# Minibinder design against a UpxY family transcription antiterminator from Bacteroidota

Target sequence: MKPETNKNWYAFYTKSRHEKKVKDLLERRGYEVFLPMQKVMRQWSDRKKKVEVPLFNSYIFVNTYEHQIPEVLQIPGISWSIRHNDKPAMLHPKEYDLINRFLATGLTIEVMGADHIDAGDKVKVMDGPLKGAFGQVTKANPNKFMVSLDLLGNVMRVELDPALLKKI

Starting binder: DEQQLEELLKEFEQMLKKARKKGGKKARKQFNFFIFLKFMRKAFEVAGDKDDKAAVEFFAKMLKLLQ

Predicted complex (target, then binder):
Amino acid sequence: MKPETNKNWYAFYTKSRHEKKVKDLLERRGYEVFLPMQKVMRQWSDRKKKVEVPLFNSYIFVNTYEHQIPEVLQIPGISWSIRHNDKPAMLHPKEYDLINRFLATGLTIEVMGADHIDAGDKVKVMDGPLKGAFGQVTKANPNKFMVSLDLLGNVMRVELDPALLKKI
Amino acid sequence: DEQQLEELLKEFEQMLKKARKKGGKKARKQFNFFIFLKFMRKAFEVAGDKDDKAAVEFFAKMLKLLQ
Repeated sequence: MKPETNKNWYAFYTKSRHEKKVKDLLERRGYEVFLPMQKVMRQWSDRKKKVEVPLFNSYIFVNTYEHQIPEVLQIPGISWSIRHNDKPAMLHPKEYDLINRFLATGLTIEVMGADHIDAGDKVKVMDGPLKGAFGQVTKANPNKFMVSLDLLGNVMRVELDPALLKKI
Repeated sequence: DEQQLEELLKEFEQMLKKARKKGGKKARKQFNFFIFLKFMRKAFEVAGDKDDKAAVEFFAKMLKLLQ
């Protein structure tokens, strides 16, 4: 293996909905970070709203040396380094450029992962004292979702950690 | 050439279908991203630097298939 002489855009997988937090933490450590975002229209209560979502859910890119990857993996919210044939995966400079060219066009694509949950979505509670209950998200705050659950013919409005919810 | 890009897109879709049979969320996510990068590189070779619209359209189609 040749010694590292260049920085590369290495790819990392993050915990769901942690992409922006991970970006902020990495930048505080002095890392150059690429988190491609697009604006999409979301139904929010009584109106549509533009929101920024990652182009690749749970993926983030860090321009660094290969030997620094173990340090990047220590950042809270990073799950693992993306790998191919036991080597770290990276964006080639032309791929980085293509992604930026795409974002500059202003095209919006309905790229919605199965794990993305917004207000109005039907959900199931996957853990905790209300495990198994079905409901609908009424408000989606970054750390807490308001969910209307149907429990034995009664509608309850509760605050739940988004990590406990699965879109159905 | 647009025909070559169409053939690449079909190839990409077939590889994603194979990947859906892999076990484990981590293995599937890593394979899907690897295949995505591989085909993005192939598209650059086919489209060259002259046709941003064709490259952007191909990229958009690949993103839709990743859903």

All structures and binding changes here come from computer predictions, not measurements.

## Mutant 1

Problem: What do K29A and Q30D, in the binder's second helix, do to the starting design?

Solution: The modelled interface improves, making this the current lead. A29 keeps the lysine's contact with target Y13 and backbone hydrogen bond to Y59, so the long side chain seems dispensable. D30 retains the glutamine's contacts with target I82 and R83, adding hydrogen bonds to W80 and the H84 backbone. These may help, though the replacements are not tested separately.

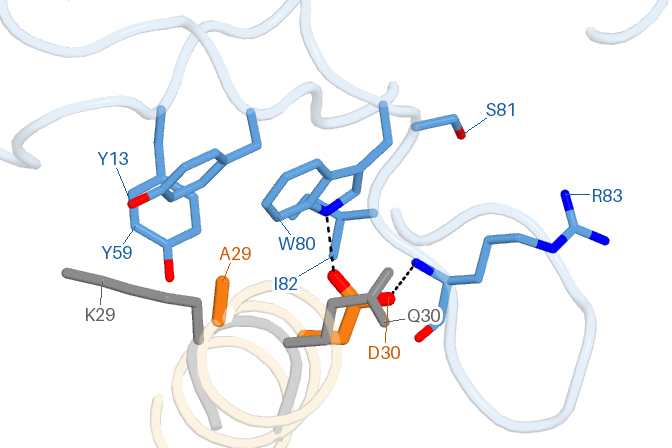
Q30D and K29A near target Y13, Y59, W80 and I82, with old side chains gray, new ones orange and target residues blue. Each close-up shows one of several predicted models, with close polar atoms joined by dashes; some don't hold up in repeat predictions, and the text doesn't count them.

## Mutant 2

Problem: How do F33L in helix 2 and L63F in helix 3 compare with the current lead?

Solution: The pair performs about equally in silico and is not kept. The smaller L33 still meets target Y59, F61, I82 and H84 but loses A11, A89 and L91. F63 stays against target L55, F56 and F102 while leaving I109. Both sites appear to tolerate another hydrophobic shape.

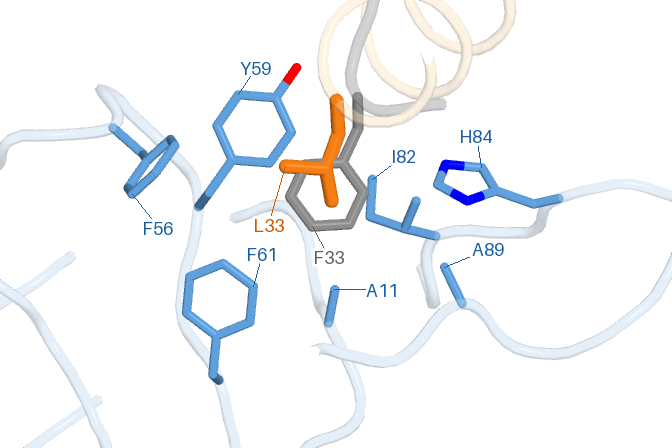
F33L beside target A11, Y59, F61 and I82.

## Mutant 3

Problem: What happens when K25L and K26F replace adjacent lysines in helix 2?

Solution: The mutant underperforms in silico and is dropped. Both lysines lie against target W80, and K25 also meets Y13. Neither new residue finds a lasting contact, and the binder shifts. Lysine's flexible chain and positive tip can suit aromatic faces, which may explain why extra hydrophobicity is no substitute.

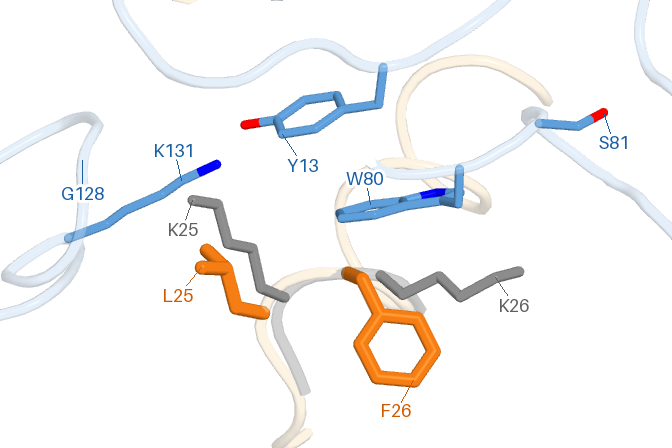
K26F and K25L near target Y13, W80 and S81.

## Mutant 4

Problem: What follows from F34Y in helix 2 together with L66M near the binder's C-terminus?

Solution: They are expected to enhance affinity, and both enter the current lead. Y34 rests against target H84 and keeps the same backbone hydrogen bond as the phenylalanine. Neither residue at position 66 steadily touches the target. The contacts do not explain this gain.

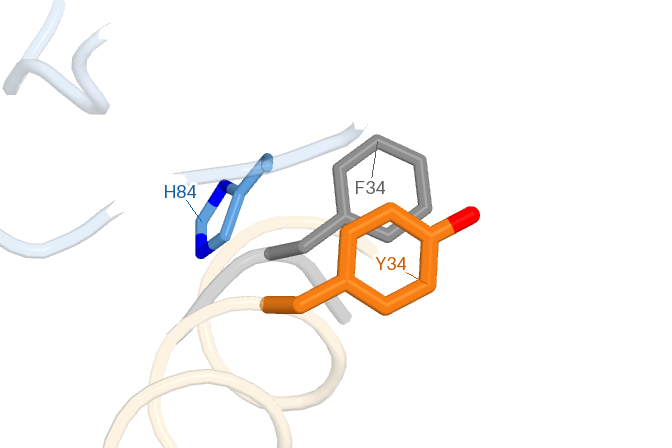
F34Y next to target H84.

## Mutant 5

Problem: How does the binder respond to F33Y in helix 2 and F59L in helix 3?

Solution: The modelled interface deteriorates, so the current lead stands. Y33 gains a hydrogen bond to the target's M90 backbone but loses H84 and L91. Binder F59 spans target L55, F56, L98, I99 and F102, whereas L59 here reaches only F102. Either a hydroxyl in greasy surroundings or the thinner packing could be responsible.

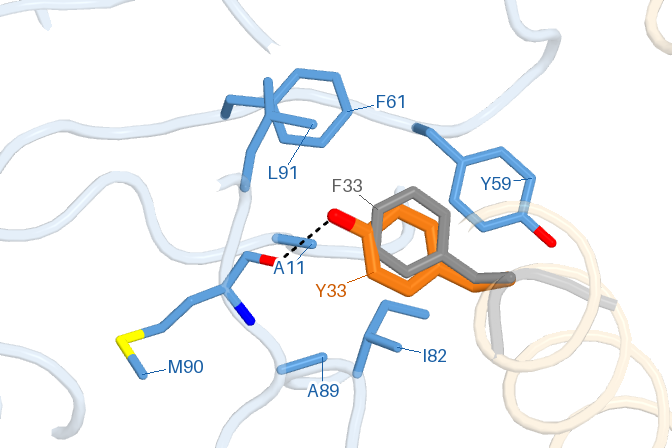
F33Y among target Y59, F61, I82 and M90.

## Mutant 6

Problem: What is the effect of L63D in helix 3 and Q67E at the binder's tail?

Solution: Predicted affinity falls sharply, and the pair is discarded. L63 sits among target L55, F56, F102 and I109; the aspartate keeps only I109. E67 loses the glutamine's contact with target V111, and the binder moves. Placing a charge in a hydrophobic patch, with nothing to replace its surrounding water, is a likely cost.

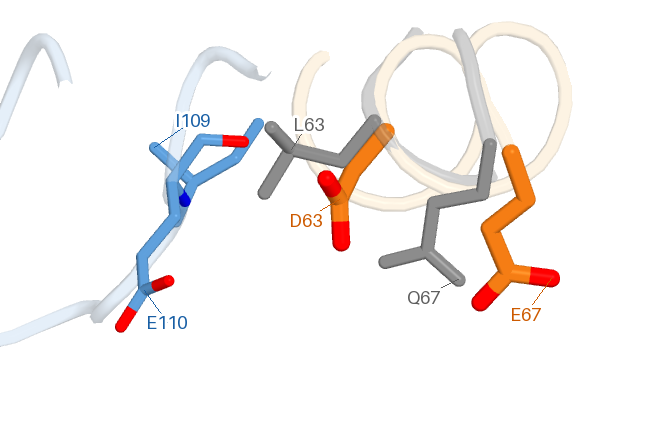
L63D and Q67E near target I109 and E110, with the old binder laid onto the new pose.

## Mutant 7

Problem: How do D30K and F33L, a turn apart on helix 2, fare together?

Solution: They are expected to reduce affinity and are not adopted. K30 stays by target H84 but gives up the aspartate's hydrogen bonds to W80 and the R83 backbone, which a lysine side chain cannot accept. L33 retains only target Y59, I82 and H84. Since mutant 2 tolerates F33L, the charge reversal is the likelier cause.

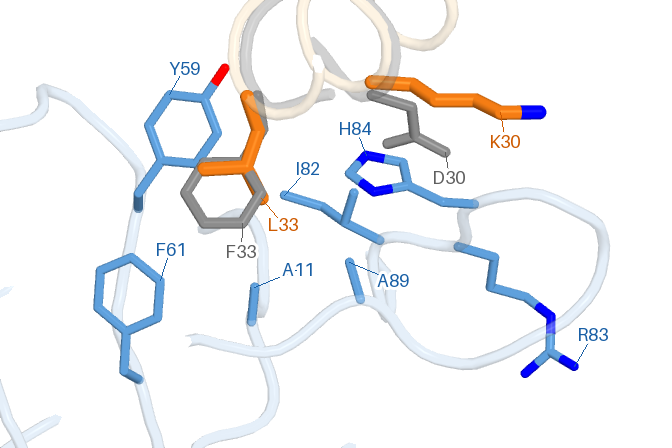
F33L and D30K near target Y59, I82, R83 and H84.

## Mutant 8

Problem: What if F33L is paired with Q67D at the tail?

Solution: The modelled interface is about as good as before, and the current lead remains. L33 again holds target Y59, F61, I82 and H84. D67 leaves target V111 and only grazes N57. An acidic tail thus seems tolerable, which points toward L63D as the main trouble in mutant 6.

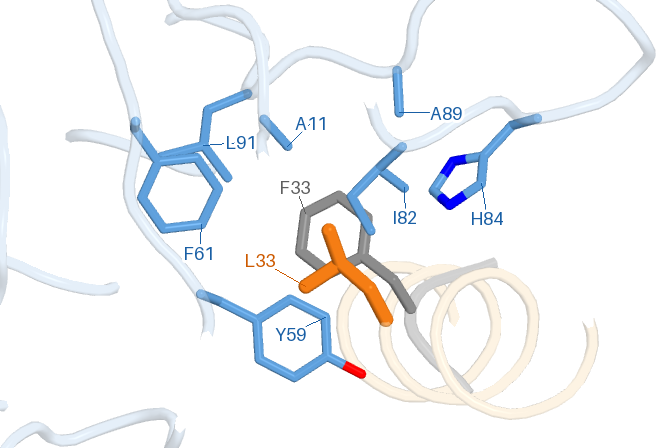
F33L amid target Y59, F61, I82 and H84.

## Mutant 9

Problem: What comes of combining F59A and L63F in helix 3?

Solution: This mutant underperforms in silico and is set aside. F63 reaches the same target residues as the leucine, but A59 keeps only L98, abandoning L55, F56, I99 and F102. With L63F tolerated in mutant 2, the likely explanation is that alanine leaves this hydrophobic surface underfilled.

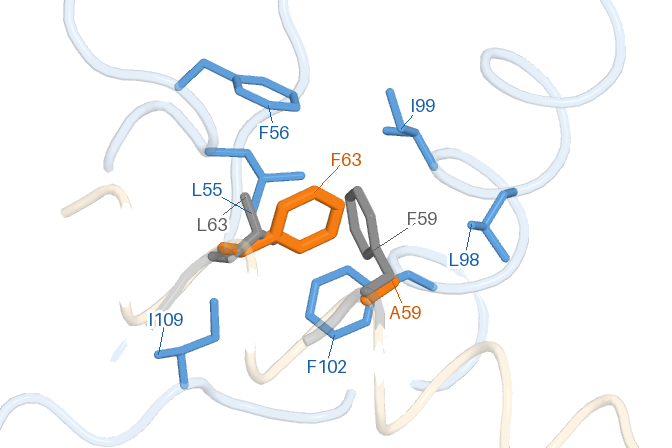
L63F and F59A facing target L55, F56, L98 and F102.

## Mutant 10

Problem: Do K26R in helix 2 and Q67N at the tail change the prediction?

Solution: Affinity is expected to drop, so neither is retained. R26 preserves the contact with target W80 but brings its positive charge near R83. N67 trades target V111 for a hydrogen bond to the L55 backbone. Elsewhere, binder D49 loses its salt bridge to target K94. Repulsion or that lost bridge could contribute.

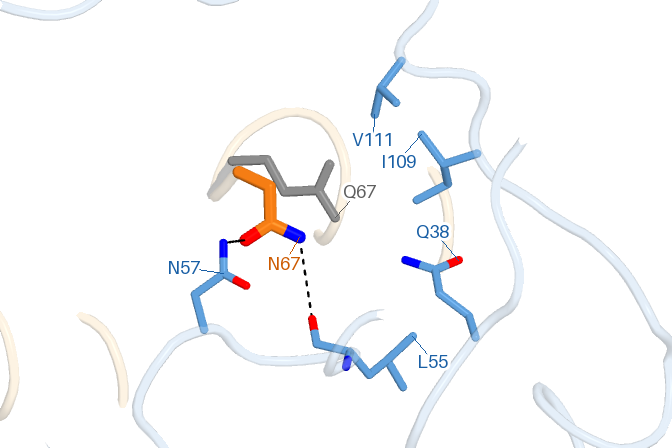
Q67N near target L55, N57 and V111.

## Mutant 11

Problem: What do the larger side chains of A29V and D30Y do in helix 2?

Solution: The modelled interface deteriorates greatly, leaving the current lead in place. V29 adds contacts with target W80 and I82. Y30 hydrogen-bonds to the target's S81 backbone but forfeits the aspartate's bonds to W80, R83 and H84. Losing that polar anchor may matter, as may crowding or valine's poor fit to helices.

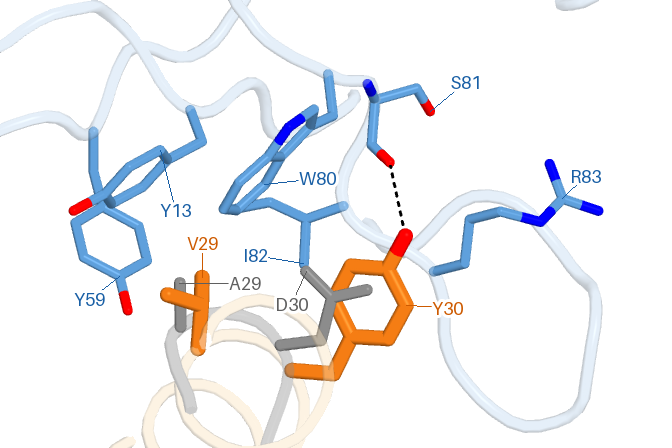
D30Y and A29V beside target Y13, W80, S81 and R83.

## Mutant 12

Problem: How does F33M in helix 2 work alongside F59L in helix 3?

Solution: The pair outperforms the current lead in silico and takes over. M33 keeps target Y59, F61, I82 and H84 while releasing A11, A89 and L91. Binder L59 leaves target L55 and F56 but, unlike in mutant 5, holds L98 and I99 as well as F102. Binder R41 gains a hydrogen bond to the target's M90 backbone. Flexible methionine may let the helices settle better than tyrosine does; the value of F59L alone is unknown.

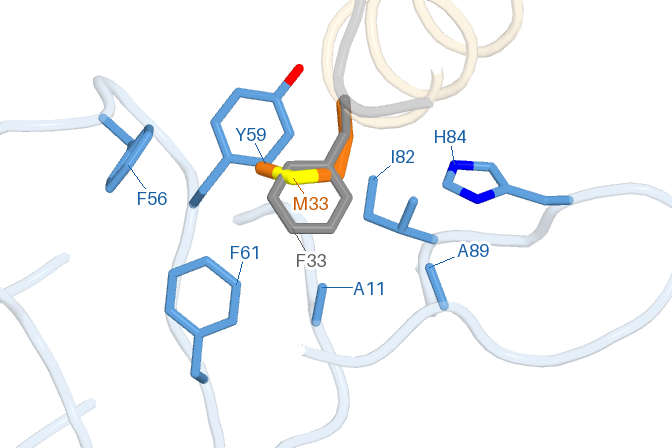
F33M against target F56, Y59, F61 and I82.

## Mutant 13

Problem: What results from A29R and R41E, both on helix 2?

Solution: A large loss of affinity is predicted, and both are rejected. R29 adds a hydrogen bond to target Y13 and contact with W80. E41, however, loses the arginine's hydrogen bonds to target H92 and the M90 backbone, and turns its salt bridge with E95 into a meeting of negative charges. That reversal probably dominates, though bulk at position 29 may also hurt.

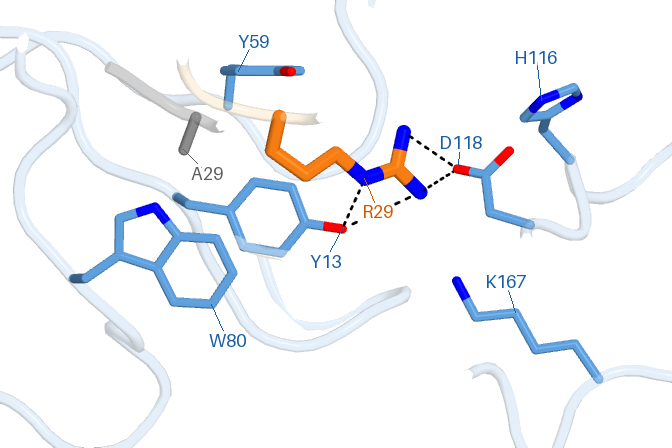
A29R near target Y13, Y59 and W80.

## Mutant 14

Problem: What do K10R in helix 1 and K26R in helix 2 contribute?

Solution: Predicted affinity is essentially unchanged, so the lysines stay. Position 10 has no persistent target contact either way. R26 still lies against target W80 and adds a hydrogen bond to the S81 backbone, without evident benefit. K26R alone therefore seems unlikely to explain mutant 10.

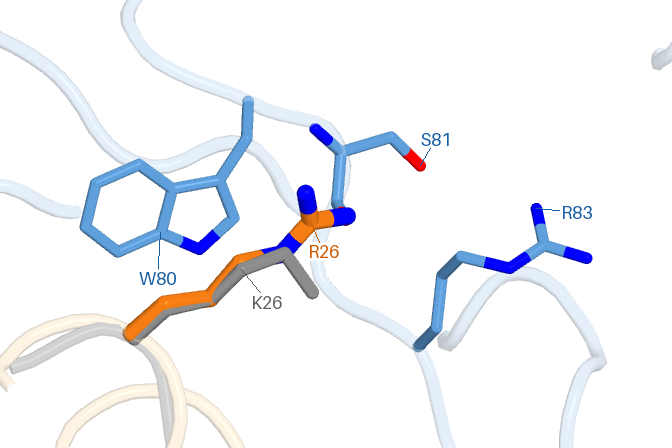
K26R beside target W80, S81 and R83.

## Mutant 15

Problem: How do two isoleucines in helix 2, L37I and F44I, affect the design?

Solution: The modelled interface improves, and this becomes the current lead. L37 only brushes target H84, M90, L91 and E95, whereas I37 settles against L91. I44 keeps the phenylalanine's contacts with target K94, E95 and L98. Binder M33 gains target F56, and binder M40 gains I99. Snugger packing may outweigh the loss of backbone hydrogen bonds from binder D30 and Y34 to target H84.

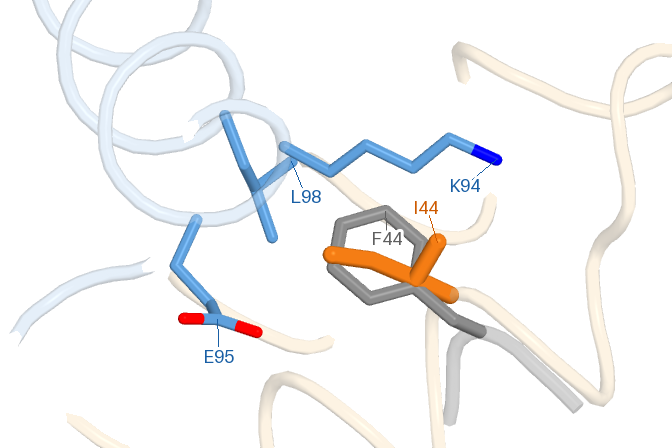
F44I against target K94, E95 and L98.

## Mutant 16

Problem: What happens when K26R is joined by V56L in helix 3?

Solution: The mutant roughly ties in silico and is not carried forward. R26 touches target W80 just as lysine does. Binder L56 extends the valine's contact with target F102 to L98 and R101, but the wider reach brings no apparent advantage.

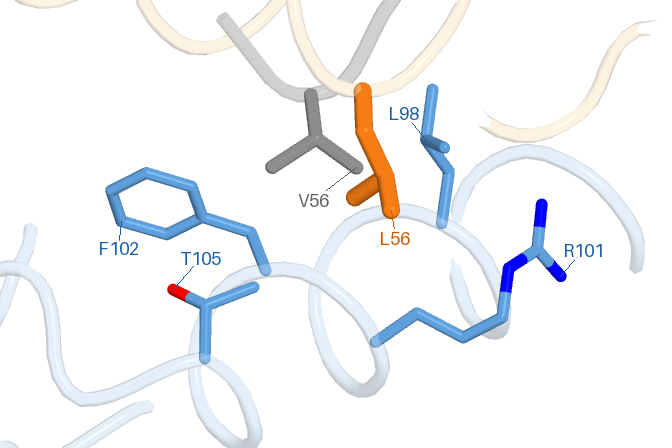
V56L near target L98, R101 and F102.

## The final design

Mutant 15 is the best overall and far outperforms the starting binder in silico, with a confidently predicted interface. It carries K29A, Q30D, F33M, F34Y, L37I, F44I, F59L and L66M.

Final binder: DEQQLEELLKEFEQMLKKARKKGGKKARADFNMYIFIKFMRKAIEVAGDKDDKAAVEFLAKMLKLMQ

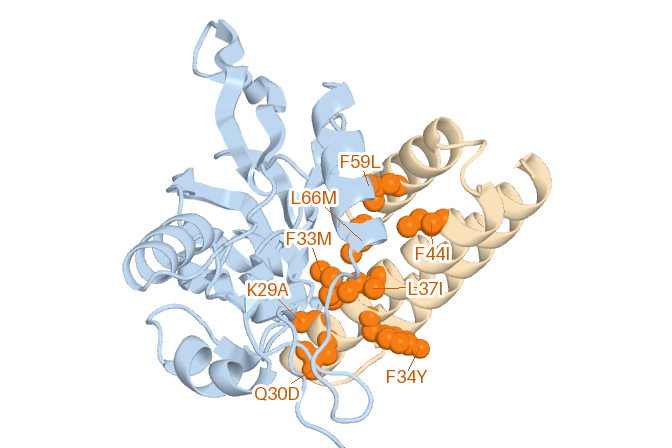
The final complex, with the target pale blue, the binder pale orange and side chains that differ from the start as orange spheres.

## What does this target want from a binder?

The predictions favor hydrophobic side chains of moderate size along binder helices 2 and 3. M33 covers target F56, Y59, F61 and I82, and I37 meets L91. Binder M40, I44 and L59 line the target helix bearing L98, while L63 fills the patch formed by target L55, F56, F102 and I109.

Around this core, they favor long basic residues at binder positions 25 and 26 against target Y13 and W80, alanine at 29, and aspartate at 30 to accept a hydrogen bond from W80. Binder Y34 rests on target H84, and R41 pairs with target E95. Binder D52, never varied, pairs with target R101.

The replacements to avoid, each judged only alongside a partner, are acids at binder positions 41 and 63, alanine at 59, tyrosine at 33, lysine or tyrosine at 30, and hydrophobic substitutes at 25 and 26. Extra contacts alone do not reliably improve the modelled interface.